The binder covers a patch made of two neighbouring helices on the target, a thioredoxin-like fold domain-containing protein from Candidatus Verstraetearchaeota archaeon, together with the loop that leads into the second of them. The patch is mixed: aromatic and greasy side chains make up much of its middle, acidic residues are scattered among them, and the loop offers exposed backbone.

The binder is a minibinder of 87 residues. Its first helix lies along the patch and makes most of the contacts, while its third helix adds a few at the side. All structures and outcomes here are calculated, and none has been measured, so whether any of these designs really binds is unknown.

Target sequence: MSGNVKKVLIEVLGYPEDYACLTAYMWINEIKELLESDFNVEVETRFKDIREFKELSEAPAILVNGHVVMKGLPSEAGYYYEVIYGFLKKSLSTS

Starting binder sequence: GRSKREKRYLLLEIRTAKKQIEHLEEKEKKSKDGKEDEELRKFVRRLKEKIAEFMERLKEGDEDEAEELVEEIRELNKEIFDFVKSQ

The predicted pose of the binder on its target:
Amino acid sequence: MSGNVKKVLIEVLGYPEDYACLTAYMWINEIKELLESDFNVEVETRFKDIREFKELSEAPAILVNGHVVMKGLPSEAGYYYEVIYGFLKKSLSTS
Amino acid sequence: GRSKREKRYLLLEIRTAKKQIEHLEEKEKKSKDGKEDEELRKFVRRLKEKIAEFMERLKEGDEDEAEELVEEIRELNKEIFDFVKSQ
Repeated sequence: MSGNVKKVLIEVLGYPEDYACLTAYMWINEIKELLESDFNVEVETRFKDIREFKELSEAPAILVNGHVVMKGLPSEAGYYYEVIYGFLKKSLSTS
Repeated sequence: GRSKREKRYLLLEIRTAKKQIEHLEEKEKKSKDGKEDEELRKFVRRLKEKIAEFMERLKEGDEDEAEELVEEIRELNKEIFDFVKSQ
């Protein structure tokens, strides 16, 4: 049953009061389960205030395991899914 | 046929559209401006109509039409984001 399931951290950096940034977080939470199933990993999602990060100015920003994979809010959640999927496929591959 | 990922993409867009409705309804509940309230209700109605139409097309196996409806939802999201930003 239990084992060493790899863990993935997805962080959404944005302004807590901004509708677009909250939407990004909502969308990331909707794709979480798909990514867990696709890669057999445990995904943790966090929202963080981008004002605490001096080198980032464009919100929202999406980080996967500390790497910025995308900035801005696309018009569809599927774009986030494809970008994160592509990143994880490359970064989690052992072959 | 559509790939497994393409089908999941369409379903993801519907799931997020349903969550967008919840987000809009929460905003409508907090609104004290009748004009804003009316516009938010129109967006909610439009999203609900698109989702219902999508489910019908998918049930009938009309995946091309279902994809077209997802495109329409994408455009509606853009309108919603623009409206909320202007408030």

In the starting design, the binder's Leu12 packs among the target's Glu30, Ile31, Leu34 and Ala77. Binder residues Arg5, Arg8, Arg15 and Arg74 form salt bridges with the target's Glu82, Asp38, Glu30 and Glu76. At the other end of the patch, the binder's His23, Phe81 and Val84 gather around the target's Tyr19. This design is the first reference. Each candidate below carries one mutation on top of the current reference.

### Candidate 1: Leu24→Lys

This candidate is a far poorer predicted binder, and the starting design remains the reference. Leu24 sits on helix 1 of the binder, where it only lightly touches the target's Tyr19. With Lys24, the computed complex no longer settles into a definite arrangement, so there are no new contacts to compare. A likely reason is that a charged side chain is a poor replacement for a greasy one beside an aromatic ring.

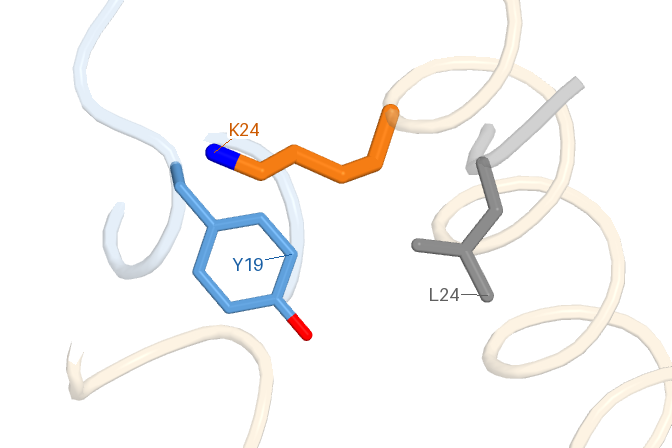
Leu24→Lys on the binder, with the old side chain in gray, the new one in orange and the target's Tyr19 in blue. The close-ups each come from a single predicted structure, whose polar contacts are dashed; the text goes by what most predictions agree on, which may be fewer bonds.

### Candidate 2: His23→Met

By the score, this candidate is far superior, and it becomes the reference. In helix 1, His23 packs on the target's Tyr19 and Leu22. Met23 keeps both contacts and adds Thr23 and Met26 of the target. Nearby, the binder's Thr16 also gains packing on Met26, while Tyr9 exchanges its contacts with Glu76 for Tyr81 and Glu82. The gain probably reflects a long, nonpolar side chain suiting this largely greasy pocket better than a polar ring.

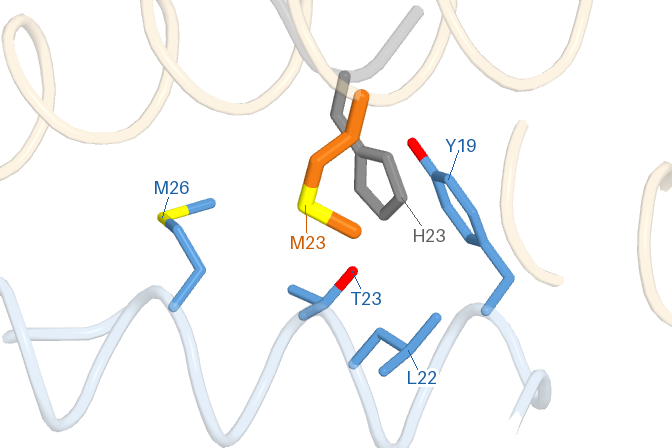
His23→Met on the binder, beside the target's Tyr19, Leu22, Thr23 and Met26.

### Candidate 3: Gln20→Ser

The prediction is essentially unchanged, and the reference stays. Gln20, on helix 1, hydrogen-bonds to the target's Tyr19 and Thr23 and packs on Met26. The shorter Ser20 gives up those hydrogen bonds and makes only faint contact with Tyr19 and Met26. Elsewhere, the binder's Arg15 gains packing on Glu30 as Leu12 loses Leu34. The level result suggests that the hydrogen bonds of Gln20 contribute little to the predicted binding.

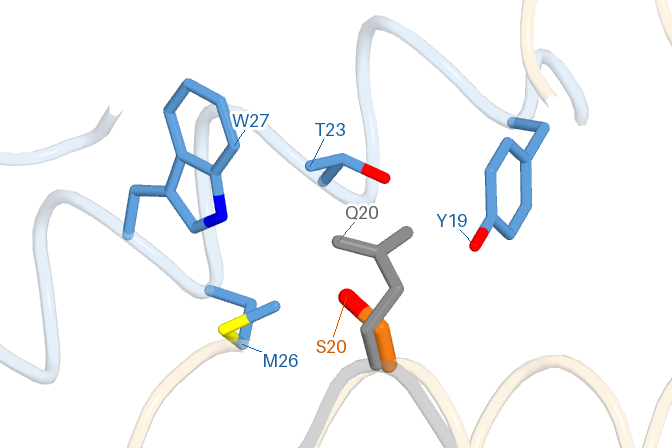
Gln20→Ser on the binder, with the target's Tyr19, Thr23, Met26 and Trp27.

### Candidate 4: Thr16→Tyr

This mutation is predicted to impair binding badly, so the reference is kept. Thr16 is a small residue in the middle of helix 1, packed against the target's Met26, Trp27 and Glu30. Tyr16 touches more of the target: it reaches Ile31, Ala77 and Gly78, and its side chain hydrogen-bonds to the backbone of Ala77. It loses Met26, however, and the neighbouring Leu12 of the binder loses Glu30 and Ala77. The large ring may simply be too bulky for this position, displacing contacts that were already good.

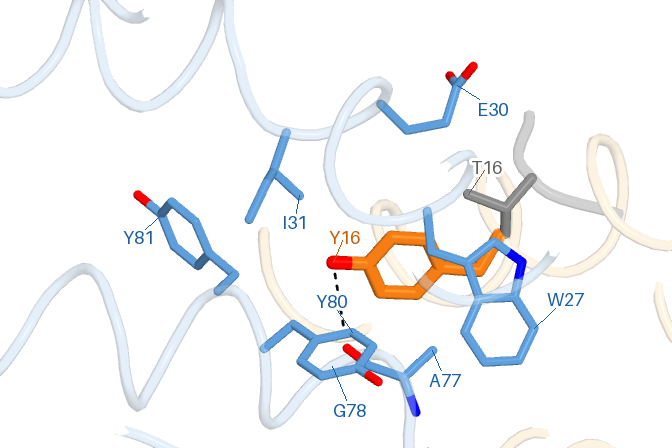
Thr16→Tyr on the binder, with the target's Trp27, Glu30, Ile31, Ala77, Gly78, Tyr80 and Tyr81.

### Candidate 5: Gln20→Asp

The candidate ranks far lower, and the reference does not change. Gln20 again starts with hydrogen bonds to the target's Tyr19 and Thr23 and packing on Met26. Asp20 turns to Trp27 instead, hydrogen-bonding to it and packing on it, while the binder's Thr16 loses Met26. Ser20 also gave up the original hydrogen bonds, without harm, so their loss is an unlikely cause. The negative charge that Asp brings is the more plausible one.

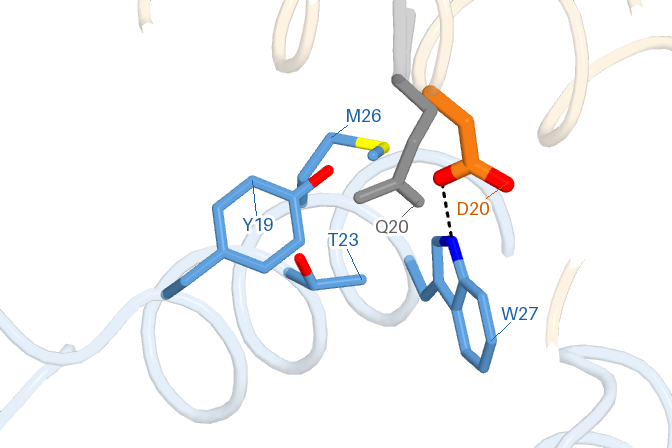
Gln20→Asp on the binder, with the target's Tyr19, Thr23, Met26 and Trp27.

### Candidate 6: Glu13→Leu

Here the predicted binder is far poorer, and the reference carries on. Glu13 of helix 1 faces the target's loop. Its side chain hydrogen-bonds to the backbone of Ala77 and Gly78, although it also sits close to Glu76, which has the same charge. Leu13 keeps only a slight touch on Glu76. Further along the helix, Gln20 loses its hydrogen bonds to Tyr19 and Thr23. Leucine cannot hydrogen-bond through its side chain, which probably leaves the exposed loop backbone without a partner.

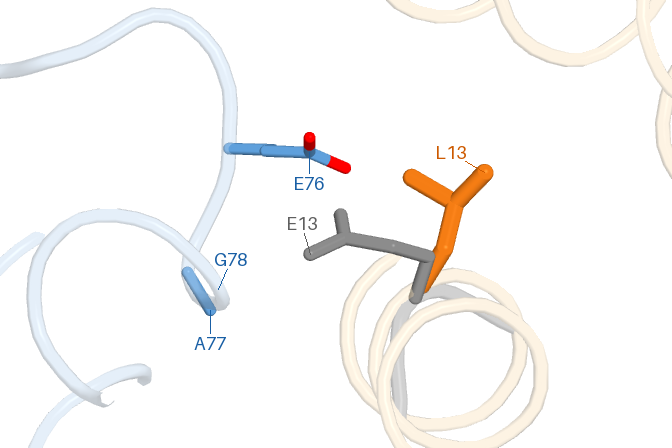
Glu13→Leu on the binder, facing the target's Glu76, Ala77 and Gly78.

### Candidate 7: Thr16→Asp

By the score, this candidate is far inferior, and the reference holds. Thr16 packs on the target's Met26, Trp27 and Glu30. Once Asp16 takes its place, the calculation finds no binding arrangement it can commit to, so its contacts cannot be read. Asp is not much larger than Thr, which points to charge rather than bulk: a negative group here would sit among greasy side chains and near the acidic Glu30.

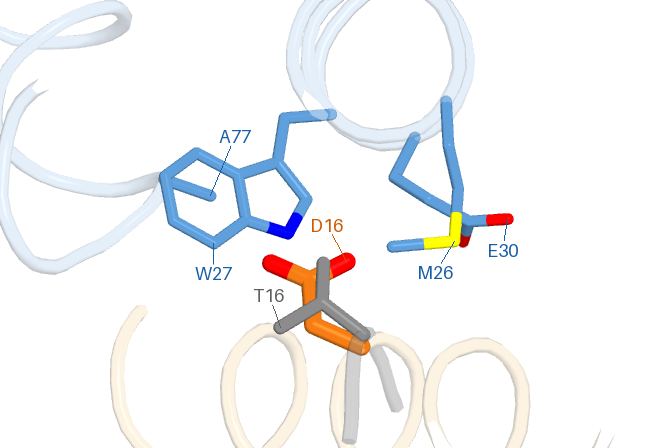
Thr16→Asp on the binder, with the target's Met26, Trp27, Glu30 and Ala77.

### Candidate 8: Glu13→Arg

The candidate ranks lower, though not as drastically as some others, and the reference is retained. Arg13 replaces the like-charge contact with the target's Glu76 by a salt bridge, which looks like an improvement. It nevertheless loses the hydrogen bonds that Glu13 makes to the backbone of Ala77 and Gly78. The binder's Arg74 also gives up its own salt bridge with Glu76 and hydrogen-bonds to Ser75 instead. As with Leu13, the lost backbone hydrogen bonds are the likeliest reason.

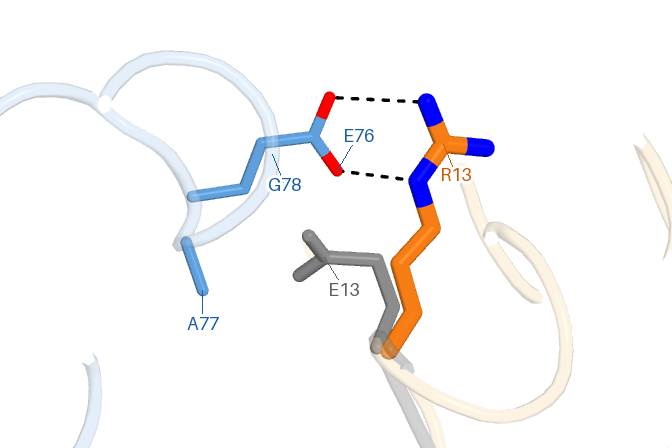
Glu13→Arg on the binder, facing the target's Glu76, Ala77 and Gly78.

### Candidate 9: Thr16→Val

Predicted binding stays about level, and the reference is not replaced. Val16 keeps the packing of Thr16 on the target's Met26, Trp27 and Glu30 and adds Ala77. Val and Thr are nearly the same size, and neither is charged, which probably explains why the exchange is tolerated. The extra greasy contact brings no visible benefit.

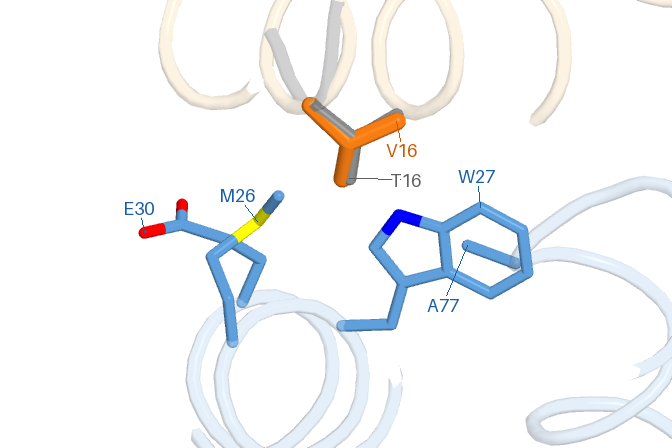
Thr16→Val on the binder, with the target's Met26, Trp27, Glu30 and Ala77.

### Candidate 10: Leu24→Arg

This is a far poorer predicted binder, and the reference remains in place. In the current reference, Leu24 packs properly on the target's Tyr19. With Arg24, the model again fails to place the binder with any confidence, as it did with Lys24. Two positively charged side chains now do badly at this position, consistent with a need for something nonpolar against the tyrosine.

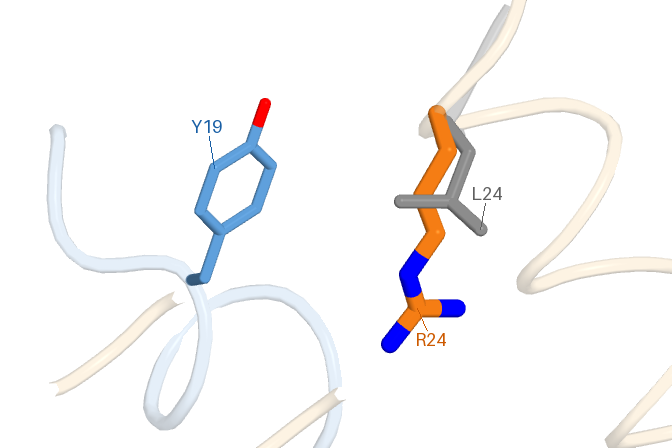
Leu24→Arg on the binder, beside the target's Tyr19.

### Candidate 11: Met23→Ser

The mutation is predicted to impair binding severely, leaving the reference as it is. Met23 packs on the target's Tyr19, Leu22, Thr23 and Met26, whereas Ser23 barely reaches Tyr19. The damage spreads to the binder's neighbouring residues: Thr16 loses Met26, and Gln20 loses both Met26 and its hydrogen bond to Thr23. Serine is probably too short and too polar to fill the space that methionine occupies.

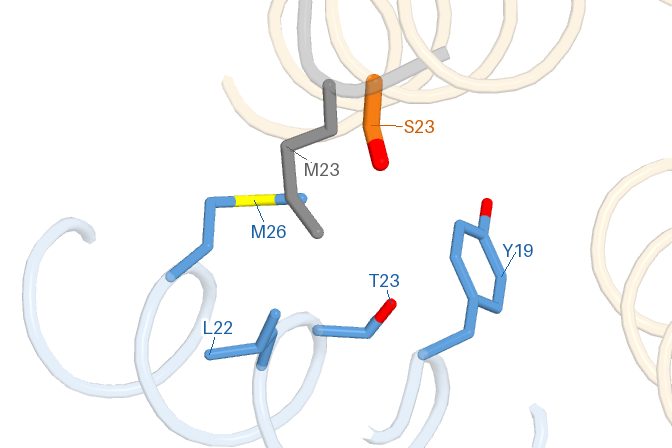
Met23→Ser on the binder, with the target's Tyr19, Leu22, Thr23 and Met26.

### Candidate 12: Gln20→Arg

Far inferior by the score, this candidate leaves the reference untouched. Gln20 hydrogen-bonds to the target's Tyr19 and Thr23 and packs on Met26. Arg20 yields no dependable predicted complex, so nothing can be said about new contacts. Asp20 and Arg20 carry opposite charges and both do very badly, while the neutral Ser20 is tolerated. That pattern suggests that charge of either sign is unwelcome here.

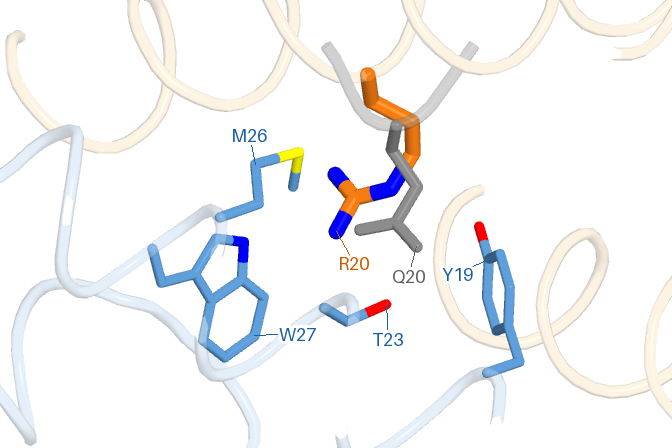
Gln20→Arg on the binder, with the target's Tyr19, Thr23, Met26 and Trp27.

### Candidate 13: Leu24→Val

The candidate ranks far lower, and the reference stands. Val24 is still nonpolar, but it is shorter than Leu24 and only grazes the target's Tyr19. The binder's Gln20 also loses its hydrogen bonds to Tyr19 and Thr23 and its packing on Met26, while Phe81 gains the target's Ala20. Being nonpolar is evidently not enough at this position; the side chain probably also needs the length to reach Tyr19.

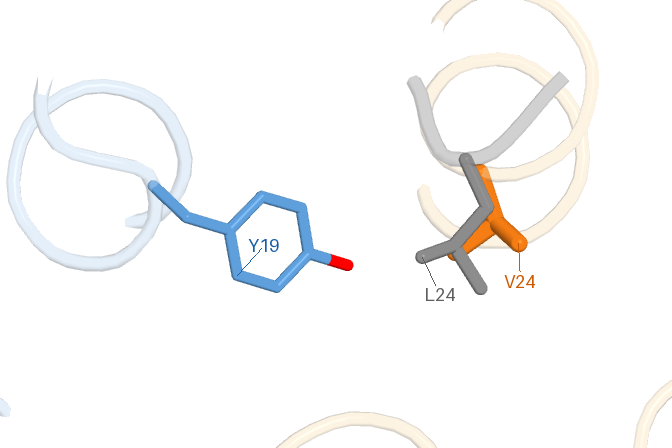
Leu24→Val on the binder, beside the target's Tyr19.

### Candidate 14: Arg74→Ala

This one is a better predicted binder and becomes the reference, which now carries Met23 and Ala74. Arg74 lies on helix 3 of the binder, where it packs on the target's Glu76 and forms a salt bridge with it. Ala74 gives up the salt bridge but still packs on Glu76, and it adds Ser75. On helix 1, Glu13 gains packing on Ala77, while Tyr9 loses Glu82. The contacts do not clearly account for the gain, though they do suggest that this salt bridge is dispensable.

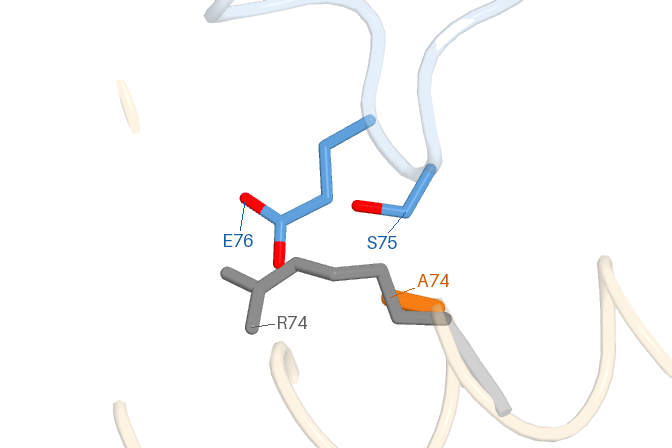
Arg74→Ala on the binder, with the target's Ser75 and Glu76.

### Candidate 15: Arg45→Ala

No real difference is predicted, so the reference is unchanged. Arg45 is on helix 2 of the binder and has no lasting contact with the target, and Ala45 has none either. A position this remote from the interface would be expected to matter little to the predicted binding, and that is what the calculation shows.

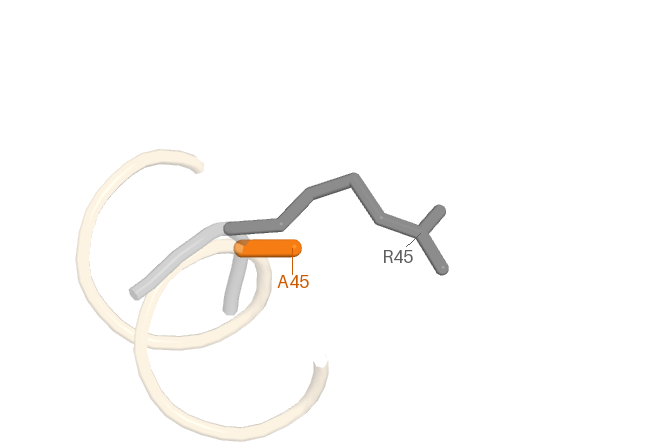
Arg45→Ala on helix 2 of the binder, with no target residue close enough to be drawn.

### Candidate 16: Arg8→Thr

The two designs are predicted to bind about equally well, and the reference is kept. Arg8, near the start of helix 1, packs on the target's Leu34 and forms a salt bridge with Asp38. Thr8 retains the packing on Leu34 but is uncharged, so the salt bridge disappears. Its loss costs nothing noticeable, which suggests that this charge pair adds little to the predicted binding.

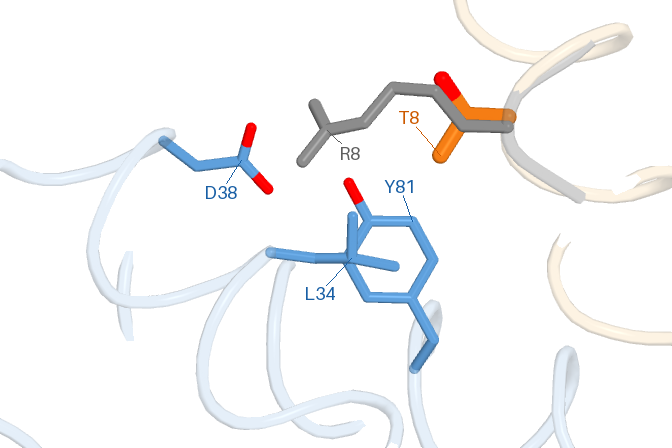
Arg8→Thr on the binder, with the target's Leu34, Asp38 and Tyr81.

### Candidate 17: Tyr9→Thr

The mutation is predicted to improve binding, and the reference now carries Thr9 as well as Met23 and Ala74. Tyr9 sits on helix 1, hydrogen-bonding to the target's Glu76 and packing on Glu76 and Gly78. The much smaller Thr9 loses nearly all of this, keeping only slight contact with Gly78 and Tyr81. Contacts alone would suggest the opposite result, so the reason for the gain remains open.

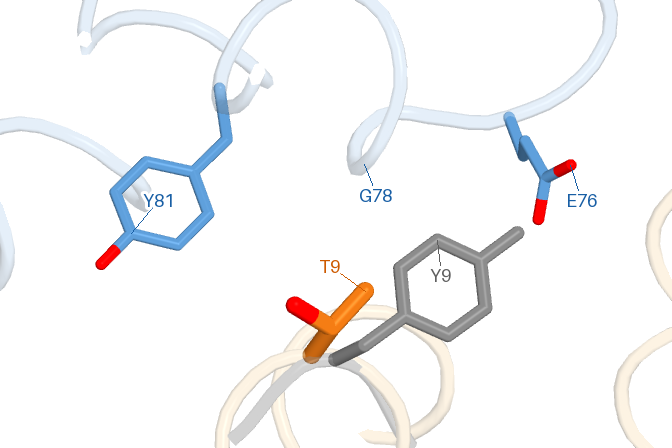
Tyr9→Thr on the binder, with the target's Glu76, Gly78 and Tyr81.

### Candidate 18: Arg5→Tyr

The outcome is a near tie, and the reference stays. Arg5, close to the start of helix 1, packs on the target's Tyr81 and Tyr85. Tyr5 makes no lasting contact with the target, and the binder's Arg8 loses its hydrogen bond to the backbone of Leu34. Since the prediction hardly moves, these contacts at the edge of the patch seem to carry little weight.

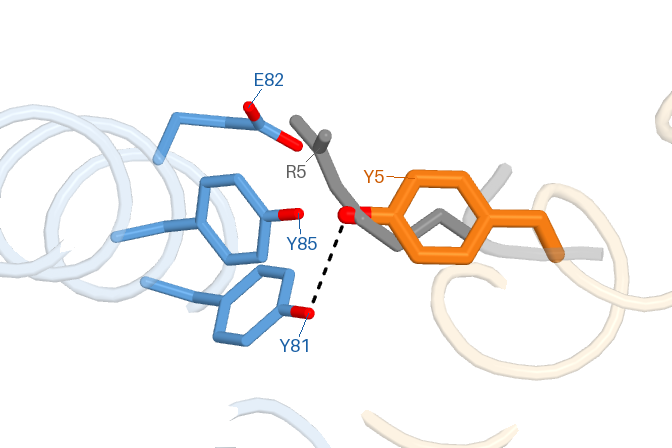
Arg5→Tyr on the binder, with the target's Tyr81, Glu82 and Tyr85.

### Candidate 19: Lys19→Ala

This candidate is a poorer predicted binder, and the reference is not replaced. Lys19, on helix 1, packs on the target's Met26 and Glu30 and forms a salt bridge with Glu30. Ala19 keeps only the packing on Met26, and the binder's Arg8 loses its packing on Leu34. The loss of the positive charge opposite Glu30 is a plausible reason for the decline.

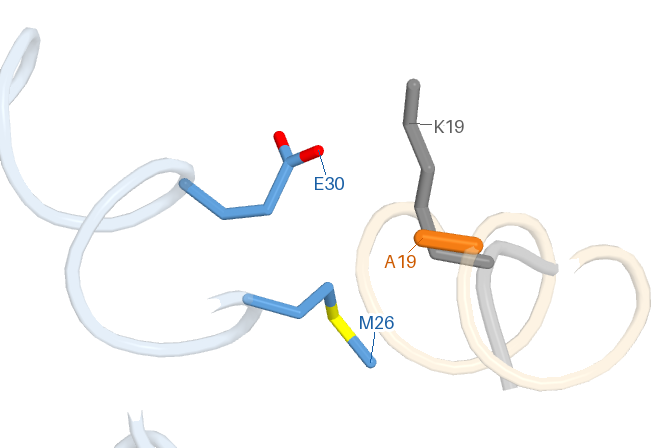
Lys19→Ala on the binder, with the target's Met26 and Glu30.

### The best design and what this target wants

The best predicted design is the one carrying His23→Met, Arg74→Ala and Tyr9→Thr, and it ranks far higher than the starting design.

Final binder sequence: GRSKREKRTLLLEIRTAKKQIEMLEEKEKKSKDGKEDEELRKFVRRLKEKIAEFMERLKEGDEDEAEELVEEIAELNKEIFDFVKSQ

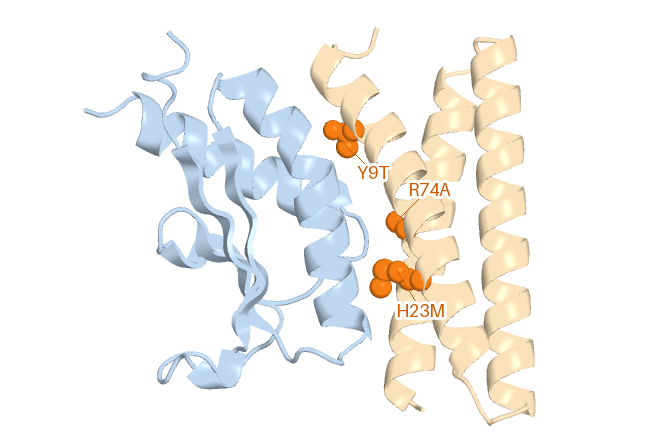
The whole final complex, with the target in pale blue, the binder in pale orange and the side chains that differ from the start shown as orange spheres.

The predictions favor a binder whose first helix presents well-fitted nonpolar side chains to the target's Tyr19, Leu22, Thr23 and Met26. Position 23 wants a long, flexible, nonpolar residue: Met does far better there than His or Ser. Position 24 wants Leu against Tyr19, since the shorter Val and the charged Lys and Arg all do far worse.

In the middle of the helix, position 16 favors a small, uncharged residue. Thr and Val are about equal, while the bulky Tyr and the charged Asp are both very damaging. Position 20 tolerates Gln or Ser but neither Asp nor Arg, so charge is best avoided there.

Polar contacts matter selectively. Glu13 is worth keeping, probably for its hydrogen bonds to the backbone of the target's Ala77 and Gly78, even though it sits near the acidic Glu76. Lys19 is also favored over Ala, plausibly for its pairing with Glu30. By contrast, the salt bridges of Arg8 and Arg74 can be given up without predicted loss, so an acidic residue on the target is not by itself a reason to place a positive charge opposite it.

Toward the edge of the patch, smaller residues are acceptable or better: Thr8 is neutral, while Thr9 and Ala74 are predicted gains that the contacts do not fully explain. Position 5 accepts Arg or Tyr, and position 45 lies away from the interface. The binder's Leu12, Arg15 and Phe81 also make substantial contacts in the final model, but no mutation tests them, so their importance remains an assumption.